The target is BU473, an uncharacterized protein from Buchnera aphidicola subsp. Acyrthosiphon pisum.

Target sequence, possibly a single domain: MTLEKIKKYLISKINIKFIEIYDDSQFHHYSKKGLTHLRIIIISDDFINQTLINRHRIIFSMLSKMIEKKIYSLTLNTYTLNEWKDKKLKKTSNVKCVKKNNIL

The binding site spans a helix, a strand and the loop between them. A 65-residue minibinder meets it with two helices.

Starting binder: MKELIKRSREALVELGKALEIMQEVSEKMEDPPSREVLNEIIGDLLNAEYTARRILDAAEEELEQ

Backbone model:
Amino acid sequence: MTLEKIKKYLISKINIKFIEIYDDSQFHHYSKKGLTHLRIIIISDDFINQTLINRHRIIFSMLSKMIEKKIYSLTLNTYTLNEWKDKKLKKTSNVKCVKKNNIL
Amino acid sequence: MKELIKRSREALVELGKALEIMQEVSEKMEDPPSREVLNEIIGDLLNAEYTARRILDAAEEELEQ
Repeated sequence: MTLEKIKKYLISKINIKFIEIYDDSQFHHYSKKGLTHLRIIIISDDFINQTLINRHRIIFSMLSKMIEKKIYSLTLNTYTLNEWKDKKLKKTSNVKCVKKNNIL
Repeated sequence: MKELIKRSREALVELGKALEIMQEVSEKMEDPPSREVLNEIIGDLLNAEYTARRILDAAEEELEQ
């Protein structure tokens, strides 16, 4: 299971304007290899008129069908394009080098 | 213990009900900063709910083997 397979699966199921998936497993002191912790950011206008609860439950249901049991921690953030602009999430527009947070 | 798993799933059901109420409150909130904070809390609780459910699913699967 790779992050790219997860991205492709979600893209095949909803109309995504932006998606980024981070492997946060390395921030746990004995995770060496393998995906146990994911952080997912999705921007989609399919979320318009969808409650936050419904967005999360839909995405979690899709992921439960495909992800390995060892991935037990999933942090999901969902936005419409307008919501993302209003929250001023300009940091996410520079996602190229932020997969690994500086823990220092 | 099946009984502890059942009680934990009952707790998650109550959390889901509380989340529905929090979502209703958020949708009726007229103050955008307050609504944004409540939505962040709802999102965090949804993420925690999912993690707890996956742990309980794994525990129940072990008992069925």

The target's helix offers hydrophobic L52, I53 and F60, along with H56. Its strand, S73 to N77, offers backbone groups for hydrogen bonds, while K69, K87 and K90 supply positive charge. All structures and outcomes here are computed rather than measured, so read every binding effect as a prediction.

Binder T51, in helix 2, rests against target S73. What effect does T51→V have on affinity?

Prediction: Affinity decreases, so the starting design stays. Valine still meets S73, while several neighboring contacts rearrange. It is about threonine's size but lacks the hydroxyl, suggesting that this spot beside the target's strand prefers a polar group.

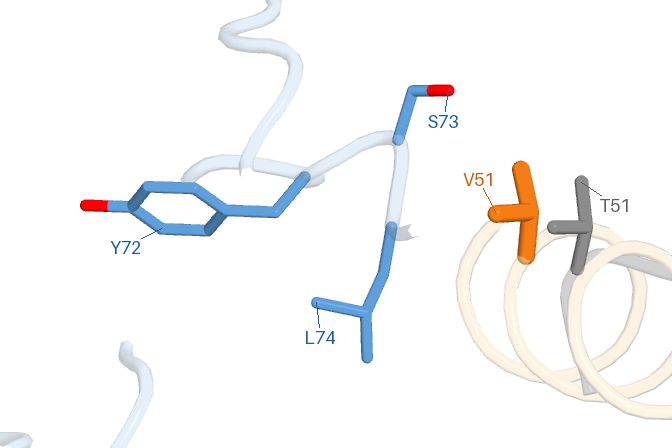
T51→V beside target Y72, S73 and L74, with the old side chain gray, the new one orange and target residues blue. These views use one predicted model apiece and draw its polar contacts as dashes; only those that persist from model to model count as bonds in the text.

Binder I42, in helix 2, sits against target L52. Is the I42→F variant a stronger binder than the best design so far, or a weaker one?

Prediction: A weaker one, and I42 stays. Phenylalanine reaches both L52 and I53 of the target, and binder E40 switches its salt bridge from target K87 to K96. The bulky ring may nudge the binder out of its preferred fit.

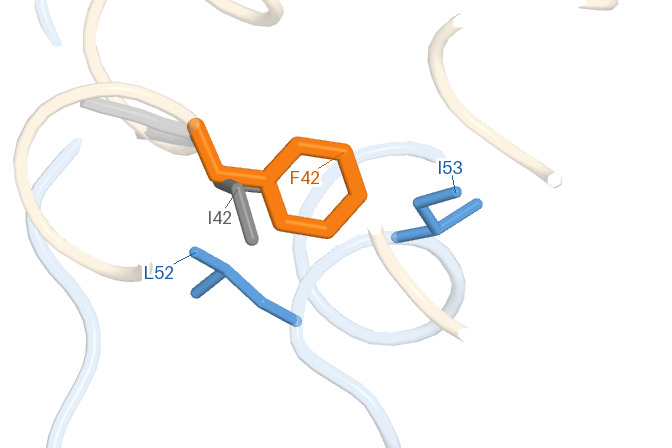
I42→F beside target L52 and I53.

In helix 1, binder E20 forms a salt bridge with target R57. In helix 2, N47 contacts target T75 and L76 and hydrogen-bonds to the L76 backbone, while binder T51 meets S73. Do E20→K, N47→S and T51→E together do anything to binding?

Prediction: Yes, they weaken it greatly and are dropped. No reliable bound arrangement emerges. Lysine could repel R57, serine may fall short of the strand, and glutamate may bury a charge, but their effects cannot be separated.

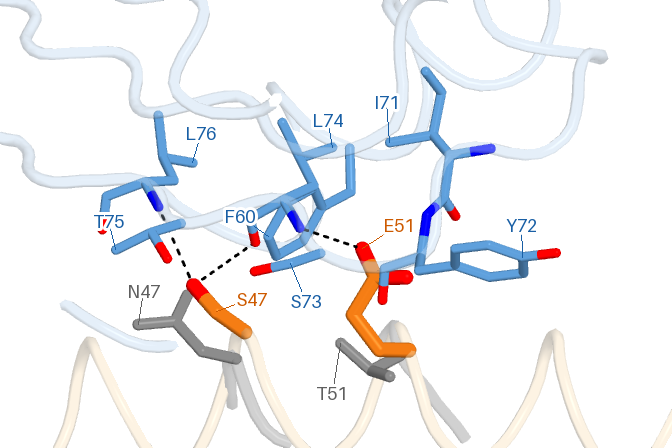
N47→S and T51→E near target F60 and I71 through L76.

Binder Q23, in helix 1, touches target T51 and I53 and hydrogen-bonds to the backbone of L52 and I53. Would you keep or drop a variant combining Q23→A with the same strand-facing mutations, N47→S and T51→E?

Prediction: Drop it; modeled binding suffers badly, and the binder's placement is again uncertain. The two shared mutations are the likely cause, though alanine also lacks glutamine's hydrogen-bonding side chain.

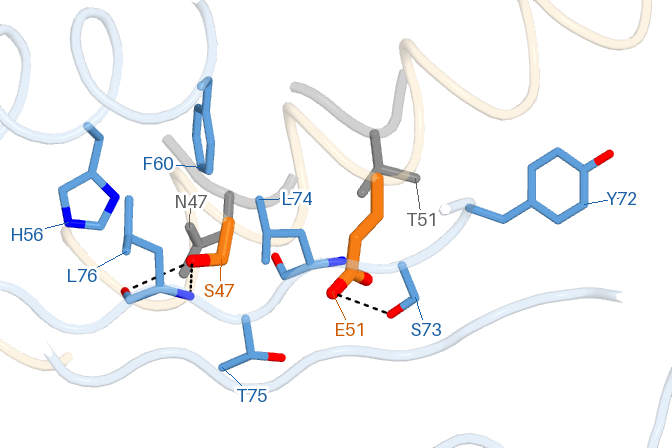
N47→S and T51→E near target H56, F60 and Y72 through L76.

Binder N39, in helix 2, lies against target L52. After N39→L, how well does this binder bind?

Prediction: Probably better than before, making this the best design so far. Leucine only grazes L52, and binder E40 loses its salt bridge to target K87. A hydrophobic neighbor for L52 is chemically reasonable, but these contacts do not explain the gain.

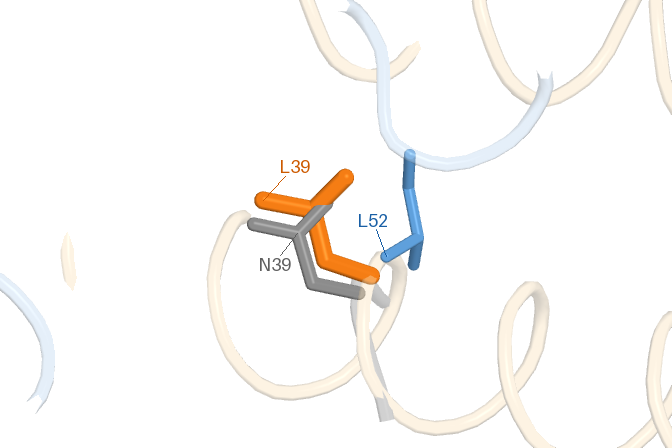
N39→L beside target L52.

Binder A58, late in helix 2, has no lasting contact with the target. How does A58→I affect affinity?

Prediction: There is no discernible effect, so A58 stays. Isoleucine reaches target K69 and binder L39 settles against L52, but binder E20, Y50 and T51 each lose a polar interaction. The gains and losses may cancel.

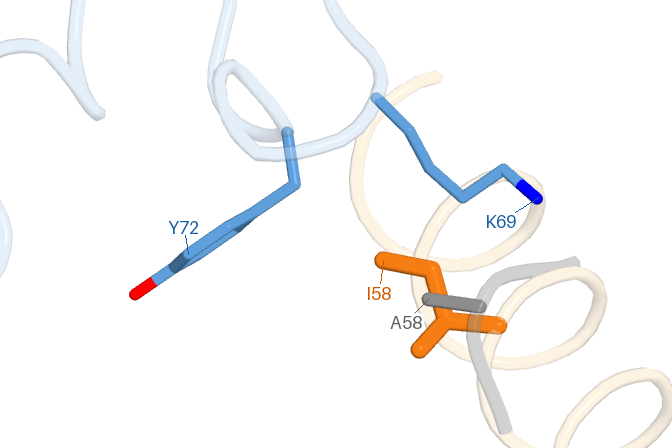
A58→I near target K69 and Y72.

Binder G16, in helix 1, just brushes target R57. Binder V25 in that helix, and R53 and A58 in helix 2, make no consistent contact. Do G16→D, V25→A, R53→Y and A58→V give a stronger binder or a weaker one?

Prediction: A weaker one, so none is kept. D16 forms a salt bridge with R57, V58 skims target K69, and A25 and Y53 stay unengaged. Binder N47, Y50 and T51 lose hydrogen bonds. Altered packing within the binder might outweigh the new charge pair, though no single mutation can be blamed.

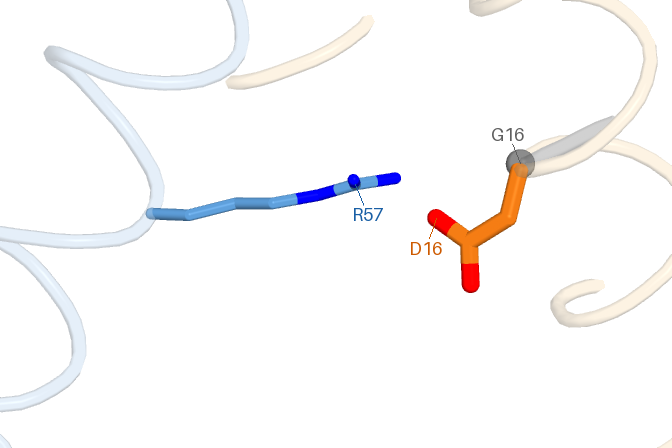
G16→D beside target R57.

In the best design so far, binder T51 contacts target Y72 and S73 and hydrogen-bonds to the Y72 backbone. Does T51→N do anything to binding at all?

Prediction: Not really, it's neutral, and is not adopted here. Asparagine lies against target S73 and L74 and bonds to the L74 backbone instead. Exchanging one backbone partner for another appears to be an even trade, despite some lost contacts nearby.

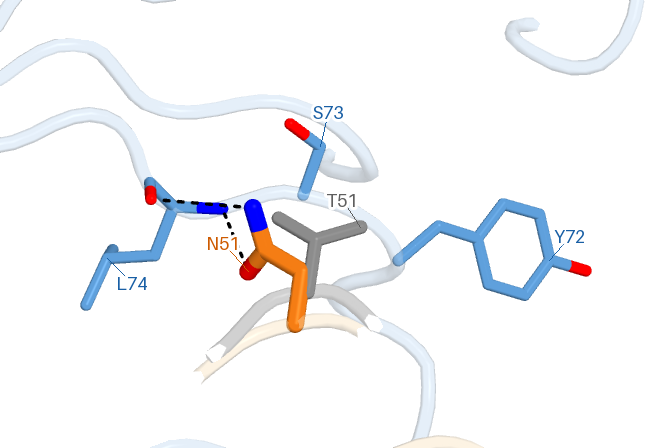
T51→N beside target Y72, S73 and L74.

Binder Q23 touches target T51 and I53 and bonds to the L52 backbone. In helix 2, G43 lightly meets target L52 and H56, E49 has no regular partner, and binder T51 engages Y72 and S73. Would you keep or drop the variant with Q23→E, G43→T, E49→Q and T51→N?

Prediction: Keep it; modeled binding improves, and all four carry forward. E23 contacts target T51, L52 and I53, bonding to the backbone of the last two. Its negative charge plausibly suits the exposed NH groups at the start of that helix. T43 adds faint contact with target L76 and N77, N51 bonds to the L74 backbone, and Q49 stays unengaged. The credit cannot be divided, and the gain comes despite losing the links from binder E20 to R57 and binder Y50 to S64.

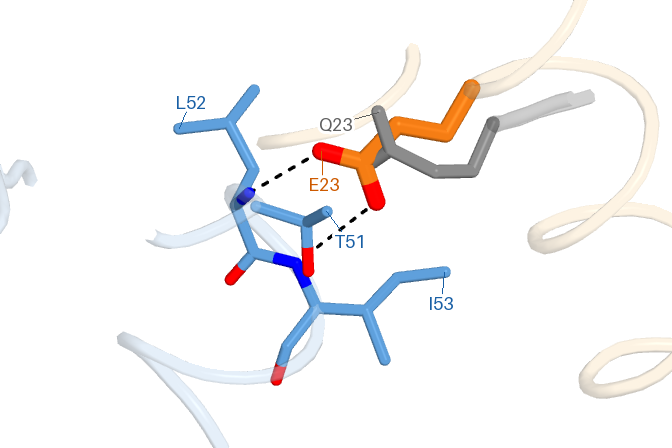
Q23→E beside target T51, L52 and I53.

In helix 1, binder L19 and E27 barely reach target I53 and T51, respectively, while binder L39 now rests on L52. After L19→I, E27→M and L39→N, how well does the binder bind?

Prediction: Probably better than before, and this becomes the best design so far. I19 sits more firmly against I53, M27 only brushes target T51, and the restored N39 still meets L52. Isoleucine's closer fit is a plausible reason, though it is not tested alone. Leucine at 39 is evidently dispensable in this combination.

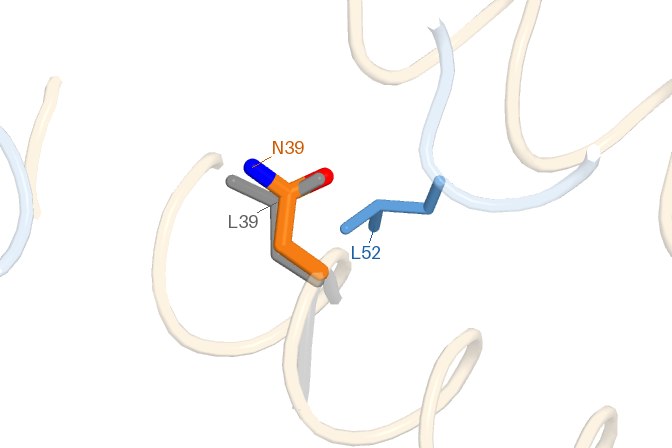
L39→N beside target L52.

Binder K2, at the start of helix 1, makes no sustained target contact. What is the effect of K2→E on affinity?

Prediction: Nothing discernible, so K2 stays. Glutamate does not engage the target either, although some distant contacts shift. The position is probably too remote for its charge to matter.

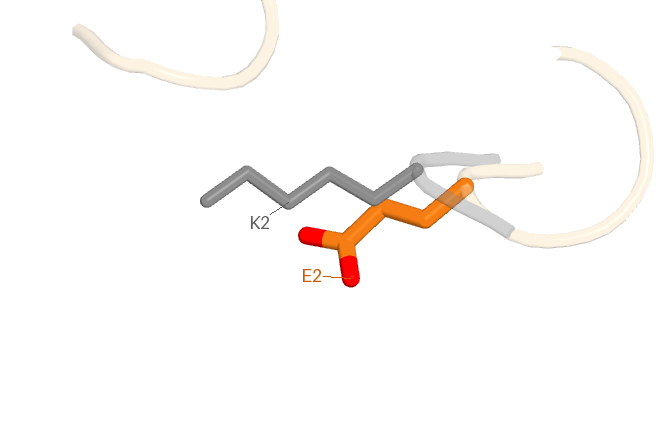
K2→E, with no target residue near enough to draw.

Three binder residues in helix 2 hydrogen-bond to the target's backbone: N47 to L76, N51 to L74, and R54 to E68 and I71. Is a variant with N47→Q, N51→Y and R54→M stronger or weaker than the best design so far?

Prediction: Far weaker, and it is discarded. The binder cannot be placed with confidence. Backbone hydrogen bonds demand precise geometry, so a longer amide, a bulky ring and the loss of arginine's donors may together undo the whole row.

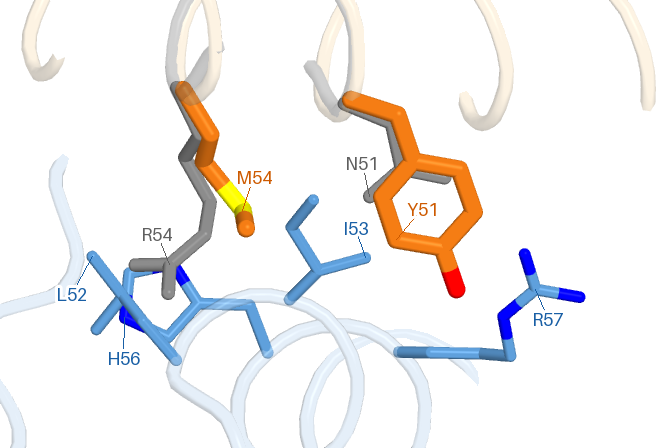
R54→M and N51→Y, with the old binder laid onto the new pose and target L52, I53, H56 and R57 drawn.

Binder I19 rests on target I53, M27 grazes target T51, T43 skims L52, H56, L76 and N77, and binder N51 bonds to the L74 backbone. Do the reversions I19→L, M27→E, T43→G and N51→T change binding at all?

Prediction: Yes, they weaken it sharply and are rejected. L19 loosens against I53, G43 no longer reaches the strand, and binder T51 touches Y72 and S73 without the L74 bond. E27 remains marginal, and binder E36 loses a salt bridge to target K90. Several modest losses may add up, and glycine may also destabilize helix 2.

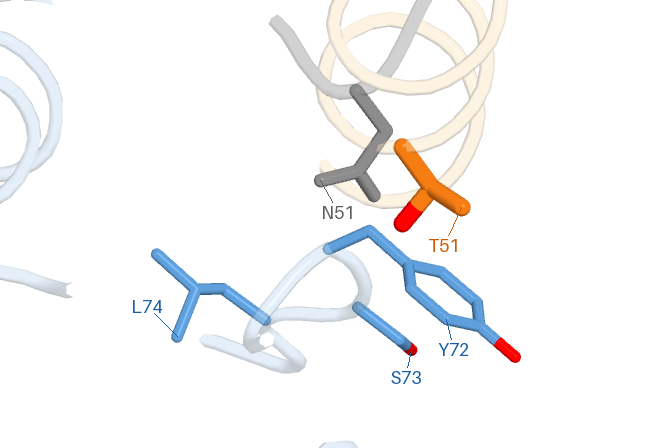
N51→T beside target Y72, S73 and L74.

Binder N47 and N51 bond to the target's strand, and E61, near the end of helix 2, pairs with target K69. Would you keep or drop the variant with N47→M, N51→Y and E61→W?

Prediction: Drop it; modeled binding suffers severely, with no dependable bound structure. Removing both strand-binding amides is a likely cause, although tryptophan also cannot form the salt bridge.

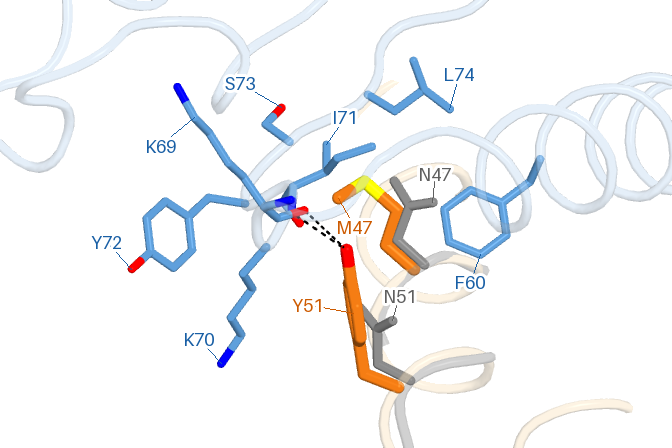
N47→M and N51→Y, with the old binder laid onto the new pose and target F60 and K69 through L74 drawn.

Binder E36, early in helix 2, lies along target K90 and forms a salt bridge with it. After E36→F, how well does the binder bind?

Prediction: Probably about as well as before, so E36 stays. The ring lies against target K87 and K90, and binder P33, E40 and T43 gain contacts. Packing against the lysines' hydrocarbon stems may make up for the lost charge pair.

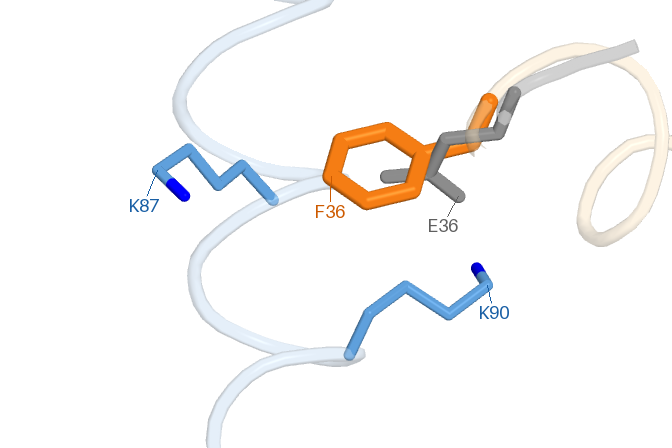
E36→F beside target K87 and K90.

In helix 2, binder P32 has no stable target contact, N47 bonds to the target's L76 backbone, and Y50 nestles against target F60 and L74. How do P32→E, N47→Y and Y50→F affect affinity?

Prediction: Affinity decreases greatly, and the variant is dropped. Its position on the target is unresolved. Tyrosine at 47 probably cannot fit where asparagine meets the strand, but the other mutations may contribute.

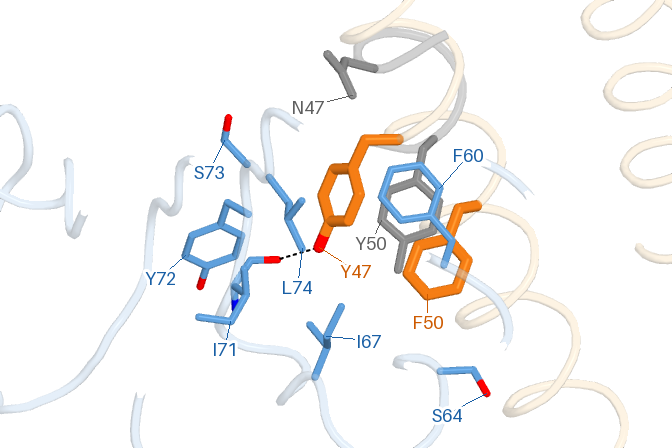
N47→Y and Y50→F near target F60, S64, I67 and I71 through L74.

Binder T43 makes only glancing contact with target L52, H56, L76 and N77. Does T43→E make a stronger binder or a weaker one?

Prediction: Neither; it is expected to bind equivalently, and T43 stays. Glutamate hydrogen-bonds to target H56, N77 and T78, while binder E20 and E23 lose some packing. That loss, or the cost of stripping water from a charge, may offset the new bonds.

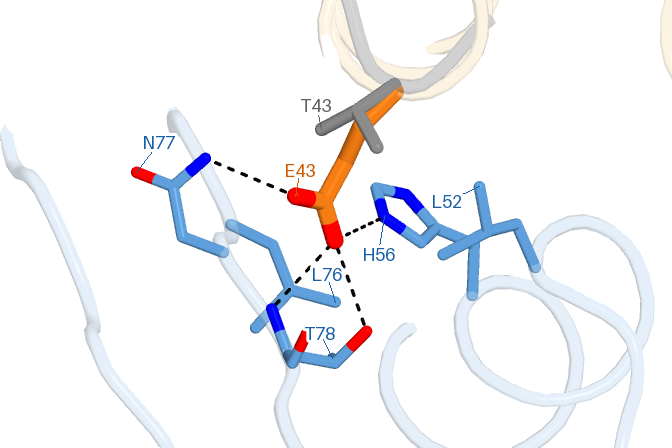
T43→E among target L52, H56, L76, N77 and T78.

The best design overall carries L19→I, Q23→E, E27→M, G43→T, E49→Q and T51→N. It is predicted to bind far better than the start, with a confidently modeled interface.

Final binder: MKELIKRSREALVELGKAIEIMEEVSMKMEDPPSREVLNEIITDLLNAQYNARRILDAAEEELEQ

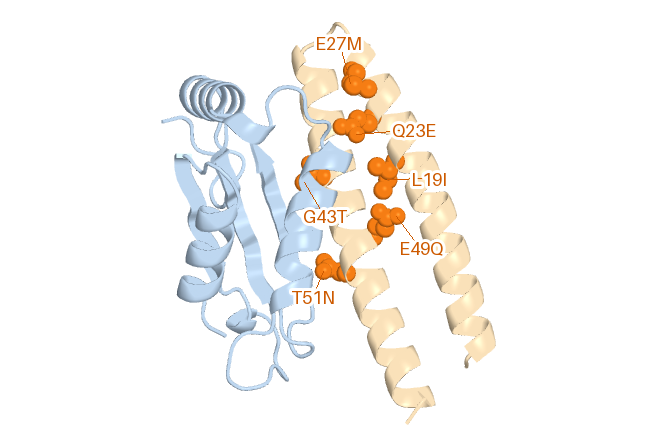
The final complex, with the target pale blue, the binder pale orange and side chains that differ from the start as orange spheres.

The predictions favor a binder that hydrogen-bonds to this target's backbone. Short, neutral polar side chains suit the strand, with binder N47 at target L76 and N51 at L74, while binder R54 reaches the loop at E68 and I71. Every variant replacing N47 fares far worse, though each carries other mutations. At binder position 51, threonine and asparagine perform alike when compared directly.

At the target's helix, the favored design puts E23 against the backbone, aliphatic I19, I42 and L46 around target L52 and I53, and aromatic Y50 between target F60 and L74. Binder E36, E40 and E61 pair with target K90, K87 and K69, although phenylalanine serves as well at 36. Support for binder I19, E23 and T43 comes only from combined mutations.

The predictions argue against phenylalanine at binder position 42, valine at 51, and combinations that replace N47 or put a bulky or charged residue at 51. Extra contacts alone, as with binder I58 or E43, bring no predicted gain.